# Editing a minibinder against a Cellulomonas DUF6318 protein

Our target is a DUF6318 domain-containing protein from the bacterium Cellulomonas flavigena. The site we are looking at is made mostly of strands, with some loop residues and a little helix.

Here is the target: MSSSTAEGAAATAEFFMTDLYPHIYRTGDLTEWDVLSSPDCTFCNNMRSKITEMLAAEERVEAGAMSASNTATTEQREGTWYLVSTRLSQEDSTRIDSSGTPVSTTPGGTVDALIALSWDGGWHVDEVELTPAGA

And here is our starting minibinder, 94 residues long: SFEFIEEILEALKNGEITIEELFERYKEAGKVEELFSAFADYLRSLAESPEVRKTFGKYSVPFAKLHLLAKEHLEYPEAQEVLDALDEVIDRLN

In silico complex, binder last:
Amino acid sequence: MSSSTAEGAAATAEFFMTDLYPHIYRTGDLTEWDVLSSPDCTFCNNMRSKITEMLAAEERVEAGAMSASNTATTEQREGTWYLVSTRLSQEDSTRIDSSGTPVSTTPGGTVDALIALSWDGGWHVDEVELTPAGA
Amino acid sequence: SFEFIEEILEALKNGEITIEELFERYKEAGKVEELFSAFADYLRSLAESPEVRKTFGKYSVPFAKLHLLAKEHLEYPEAQEVLDALDEVIDRLN
């Protein structure tokens, strides 16, 4: 019983954004995303909608690897509520139709992220805010 | 009164204003105490509301930013009221 720490919050936020976010675009599989997503998370629901539209179009996204740097965590309320800040860098990505034909490309980029998390025996992503990274 | 606070929360959520810009506007007007008191009143009302979970999810990042702002400005007793009211909201979620 040790997951409700600042380190646990940071690890969960990074996993959600660097592993699950590209995974749902690559596969359309929302299973793990939905486990962590709070029902009232606007960002989480918007992404679910985007994946649903992608699946309806029989498309997937290739590449677009995501990495995190400069992660810091604030304990809003110790053990229960955390705010994680991190810088996310994403590689170029390509949307591909069911035939494997590229239909669009999205240049990579860097954003700053704030991820609100809560703990009730498991982690929940309550909201994500992305802003363009300042240079 | 609460419509005004929700307009501010929407503006924070949409990026139309930052929490720092909001604070500076109220500080220049000499109304920081009023701002913190209004947020505290809103949050205490939210803590008693059947909408507490939905509203907290909707505004969780603005509330987290407000929490950080209040902790930075404890020279205002009303900032402590904001922190206490946020604790009440969080308690209600569990």

The binder meets the target mainly through helices 4 and 5. Its F56, F63, A64, H67, L86 and I90 gather around the target's W81, while its K65 and D91 form salt bridges with the target's E129 and R77, respectively.

Every structure here is a computer model, and every effect on binding is predicted from those models rather than measured. Each variant is made from the best design so far, which we call the parent.

## G57->V

The interaction between the target and the G57->V variant is predicted to benefit greatly. The glycine, on helix 4, only grazes the target's D40, D126 and E127, whereas valine rests against S38, D40 and D126. Elsewhere, the binder's K13 gains a salt bridge to target E127, and its L68 eases off target T74. Valine probably fills space that glycine leaves empty. This variant becomes the parent.

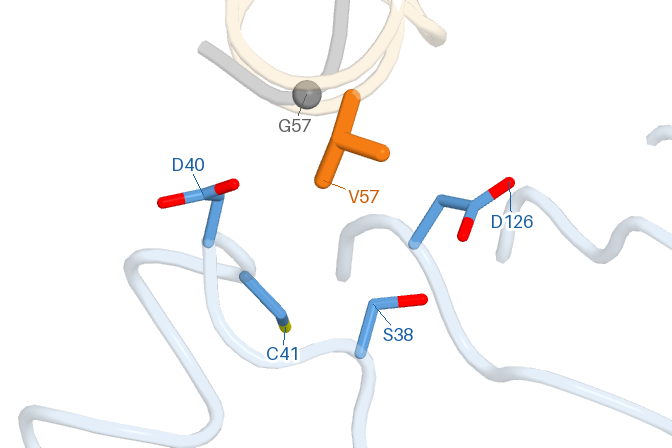
G57->V beside target S38, D40, C41 and D126, with the old side chain in gray, the new one in orange and the target's residues in blue. The close-ups each come from a single predicted structure, whose polar contacts are dashed; some don't hold up in repeat predictions, and the text doesn't count them.

## V57->K and N94->L

Binding after V57->K and N94->L is predicted to be much weaker. Lysine forms a salt bridge with target D126 but gives up S38 and D40, while leucine, at the binder's tail, settles against target T80. The new charge pair may be a poor trade for valine's fit, though we cannot separate the two edits. We keep the parent.

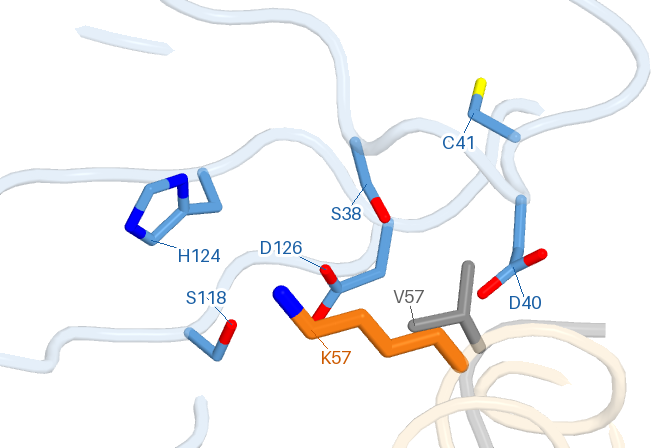
V57->K among target residues including S38, D40 and D126.

## S60->A and L68->V

Given S60->A and L68->V, modelled binding to the target drops sharply. Both sit on helix 4 and make only faint contact before and after, position 60 near target W81, A116, D126 and E127, and position 68 near T74 and Q76. The contacts do not explain the loss, and neither edit is kept.

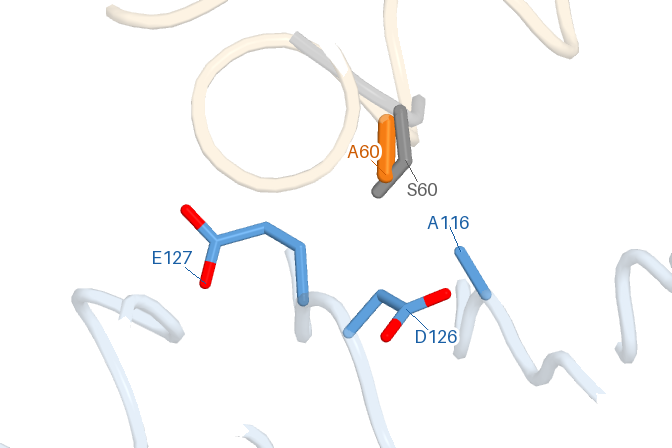
S60->A with target A116, D126 and E127.

## F56->N

With F56->N, the binder is expected to bind far less tightly. In the parent, this helix 4 phenylalanine lies against the target's W81. The variant cannot be placed reliably on the target, so its contacts are unknown, but a small polar amide is plausibly a poor substitute for an aromatic ring beside tryptophan. F56 stays.

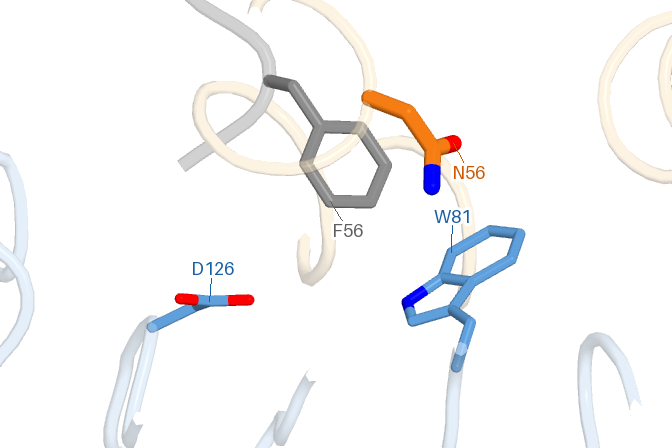
F56->N with target W81 and D126.

## L35->F

The complex with the L35->F variant is predicted to hold about as tightly as the parent's. Position 35 is on helix 3, and neither side chain makes lasting contact with the target, which probably explains the indifference. The binder's L86 picks up contact with target W81, to no evident benefit, and the parent stands.

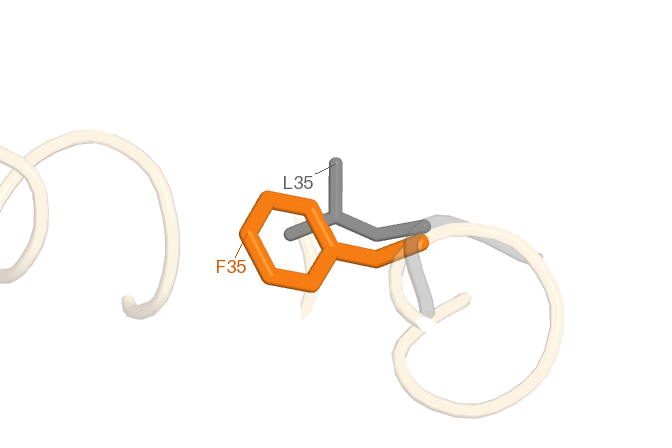
L35->F, with no target residue near enough to draw.

## D87->F

The modelled interaction suffers with D87->F. In the parent, this helix 5 aspartate hydrogen-bonds through its backbone to target R77. Phenylalanine leans on R77 instead, and the bond disappears. Losing that bond, along with a negative charge near the arginine, may cost more than the ring returns. We keep the aspartate.

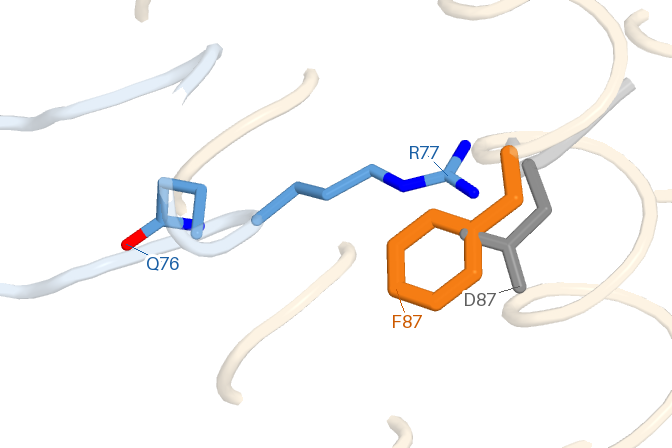
D87->F with target Q76 and R77.

## K65->Y

Predicted binding after K65->Y is far weaker. The helix 4 lysine pairs with target E129, and tyrosine trades that salt bridge for contact with target L114. The binder's K13 also loses its links to target T42 and E127. This acidic stretch seems to prefer a positive partner to extra nonpolar contact, and the edit is dropped.

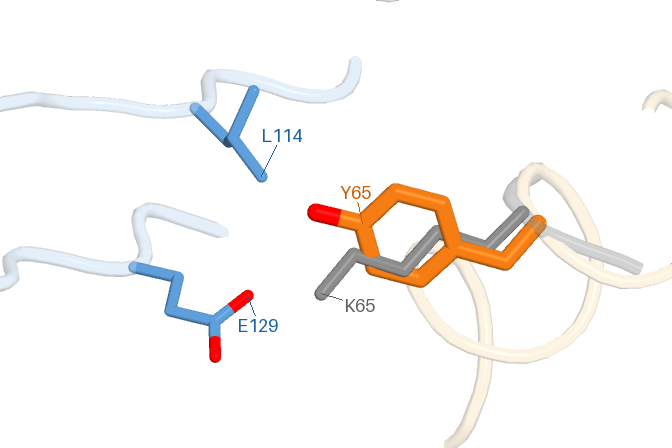
K65->Y with target L114 and E129.

## I90->E

Given I90->E, computed binding stays roughly level. On helix 5, glutamate lies against target R77 and W81 as isoleucine does, and adds a hydrogen bond to T80, which the binder's N94 now also contacts. Perhaps the cost of partly burying a charge cancels those gains. The parent is unchanged.

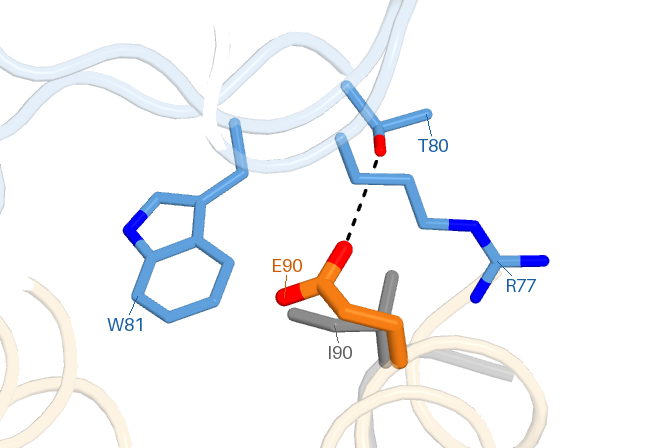
I90->E with target R77, T80 and W81.

## V57->S and S60->A

With V57->S and S60->A, we expect the binder to bind much less tightly. Serine 57 keeps contact with target D40 and hydrogen-bonds to the backbone of D126, but loses valine's packing against S38 and D126. Position 60 still only skims the target. The contacts point toward position 57, although this pair alone cannot settle the matter. Neither edit goes forward.

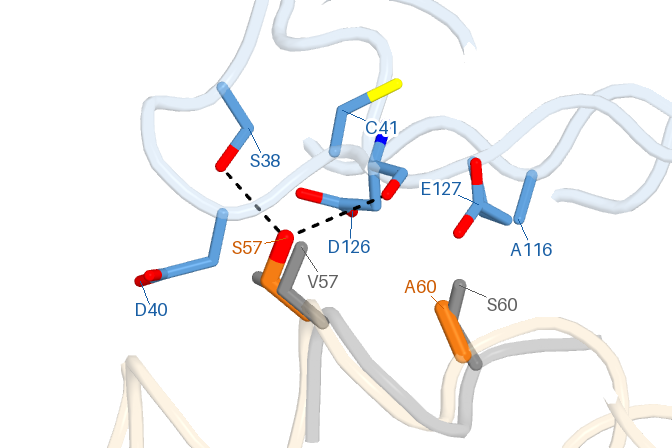
V57->S and S60->A among target residues including S38, D40, D126 and E127.

## V57->S

The predicted interaction suffers badly with V57->S alone, so a large loss does not require S60->A. Here serine hydrogen-bonds to target S38 and the backbone of D126, and the binder's R53 gains a salt bridge to target D120. Yet valine's packing is gone. New hydrogen bonds often just replace bonds to water, so filling this space is probably worth more. We keep valine.

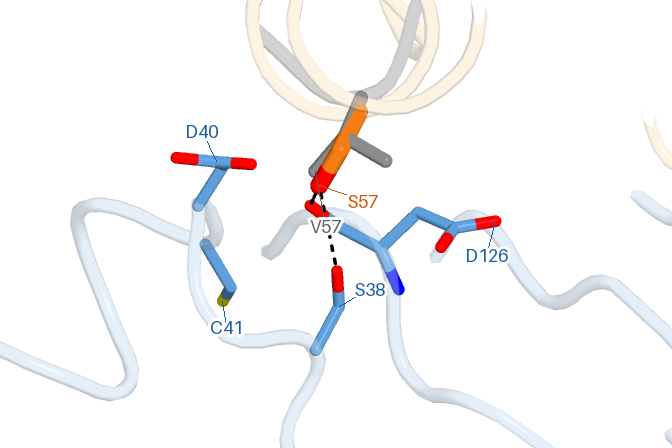
V57->S with target S38, D40, C41 and D126.

## K54->R and L68->I

The variant with K54->R and L68->I is predicted to form a tighter complex than the parent does. Both edits are on helix 4. Arginine rests on target D40 just as lysine does, while isoleucine sits against target T74, which leucine hardly reaches. The binder's V61 also gains contact with target L114, and its L86 with W81. Closer packing is a plausible cause, but neither edit is tested alone. Both go into the new parent.

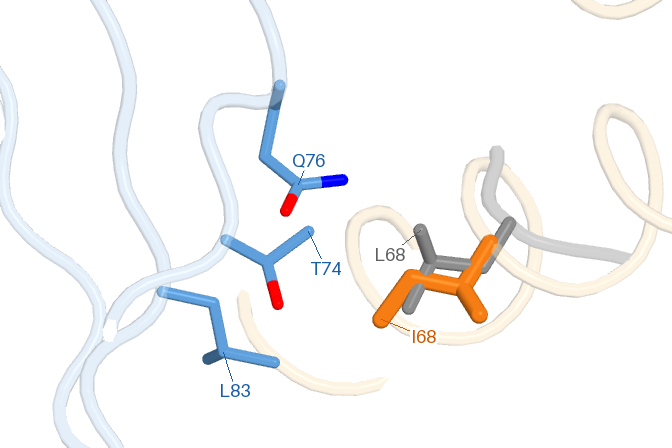
L68->I with target T74, Q76 and L83.

## S60->P and N94->I

Binding after S60->P and N94->I is computed to be much weaker. Proline presses against target D126, and the terminal isoleucine merely brushes R77 and T80. Meanwhile, the binder's K13 loses target T42 and E127, and its R54 loses D40. Proline lacks the backbone hydrogen that a helix uses for bonding, so it may distort helix 4, though the other edit could contribute. Both are discarded.

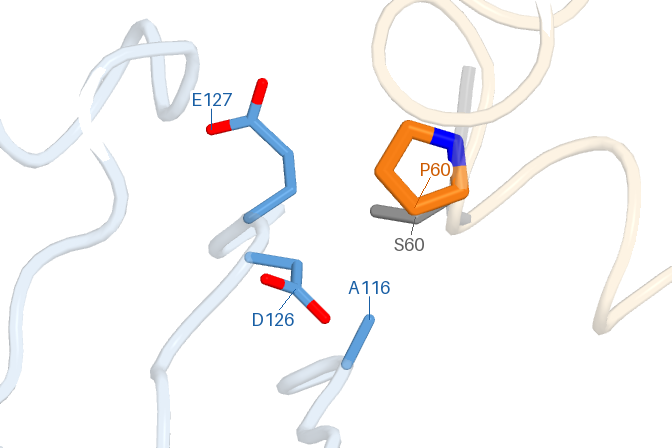
S60->P with target A116, D126 and E127.

## E51->D

Given E51->D, predicted binding holds about level. This edit shortens a side chain in a binder loop while preserving its charge, and neither version has a persistent contact with the target. We stay with the parent.

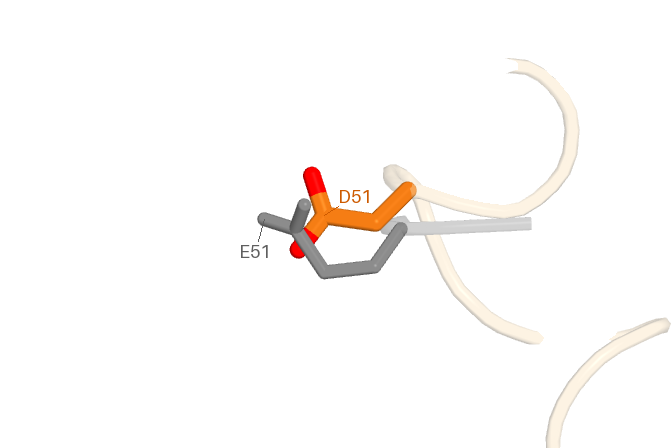
E51->D, with no target residue close enough to show.

## E21->K

With E21->K, the binder is expected to bind about as tightly as before. The charge reverses, but this helix 2 position does not steadily engage the target in either form. The binder's V61 loses its contact with target L114, which suggests that this particular contact matters little. The edit is not carried forward.

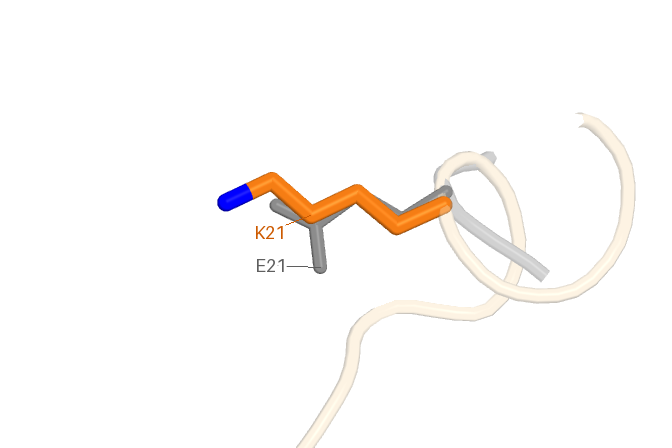
E21->K, with no target residue within drawing range.

## H67->A

The interaction between the target and the H67->A variant is predicted to suffer. This helix 4 histidine hydrogen-bonds to both the backbone and the side chain of target Q76, and lies against Q76 and W81. Alanine scarcely reaches Q76, and the backbone bond from the binder's A64 to Q76 goes too. Histidine appears to supply both shape and polar partners, and we keep it.

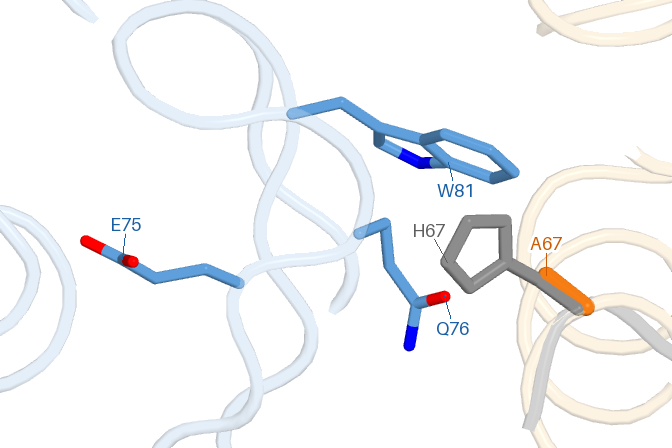
H67->A with target E75, Q76 and W81.

## H67->I

Modelled binding after H67->I is far weaker. No trustworthy bound arrangement emerges, so we cannot describe new contacts. Isoleucine's side chain cannot make histidine's hydrogen bonds to target Q76, and its branched bulk may fit poorly where alanine simply leaves a gap. The parent stands.

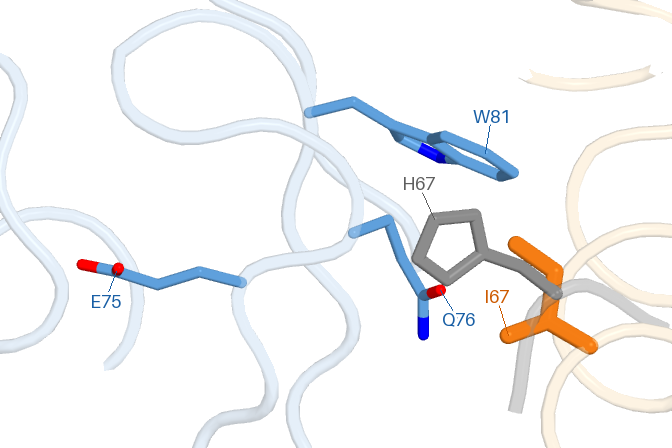
H67->I with target E75, Q76 and W81.

## The design with K54->R, G57->V and L68->I

Our best design overall carries K54->R, G57->V and L68->I, all on helix 4. It is predicted to bind far better than the starting design, and its interface is modelled with confidence.

Here is its sequence: SFEFIEEILEALKNGEITIEELFERYKEAGKVEELFSAFADYLRSLAESPEVRRTFVKYSVPFAKLHILAKEHLEYPEAQEVLDALDEVIDRLN

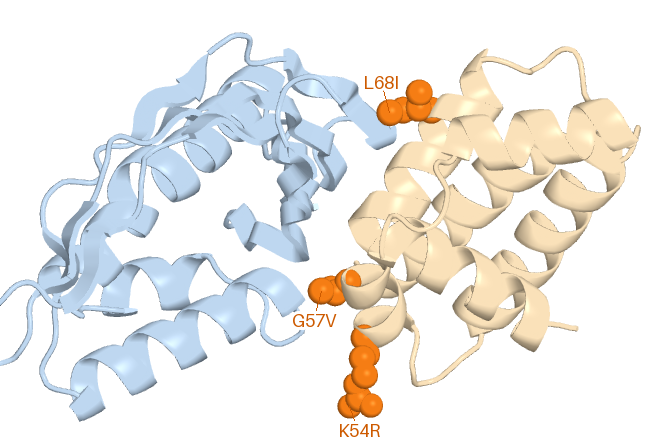
The whole final complex, with the target in pale blue, the binder in pale orange and the side chains that differ from the start as orange spheres.

So what does this target want from a binder? The predictions favor aromatic and nonpolar side chains around its W81, notably the binder's F56, together with a histidine at 67 that also hydrogen-bonds to target Q76. The binder's F63, A64 and L86 share that patch, though no variant tests them. At binder position 57, compact, nonpolar valine is favored even beside the target's acidic D40 and D126. Arginine at 54 and isoleucine at 68 are favored as a pair.

Around that core, the models favor complementary charges: the binder's K65 and K13 facing target E129 and E127, and its D87 and D91 near target R77. Binder position 90 accepts either isoleucine or glutamate, and the edits away from the interface, at 21, 35 and 51, make little predicted difference.

The predictions argue against glycine or serine at 57, against asparagine at 56, against aliphatic replacements for H67, and against trading the charge at 65 or 87 for an aromatic ring. Lysine at 57, alanine or proline at 60, valine at 68 and nonpolar residues at 94 also call for caution, although each appears only alongside another edit.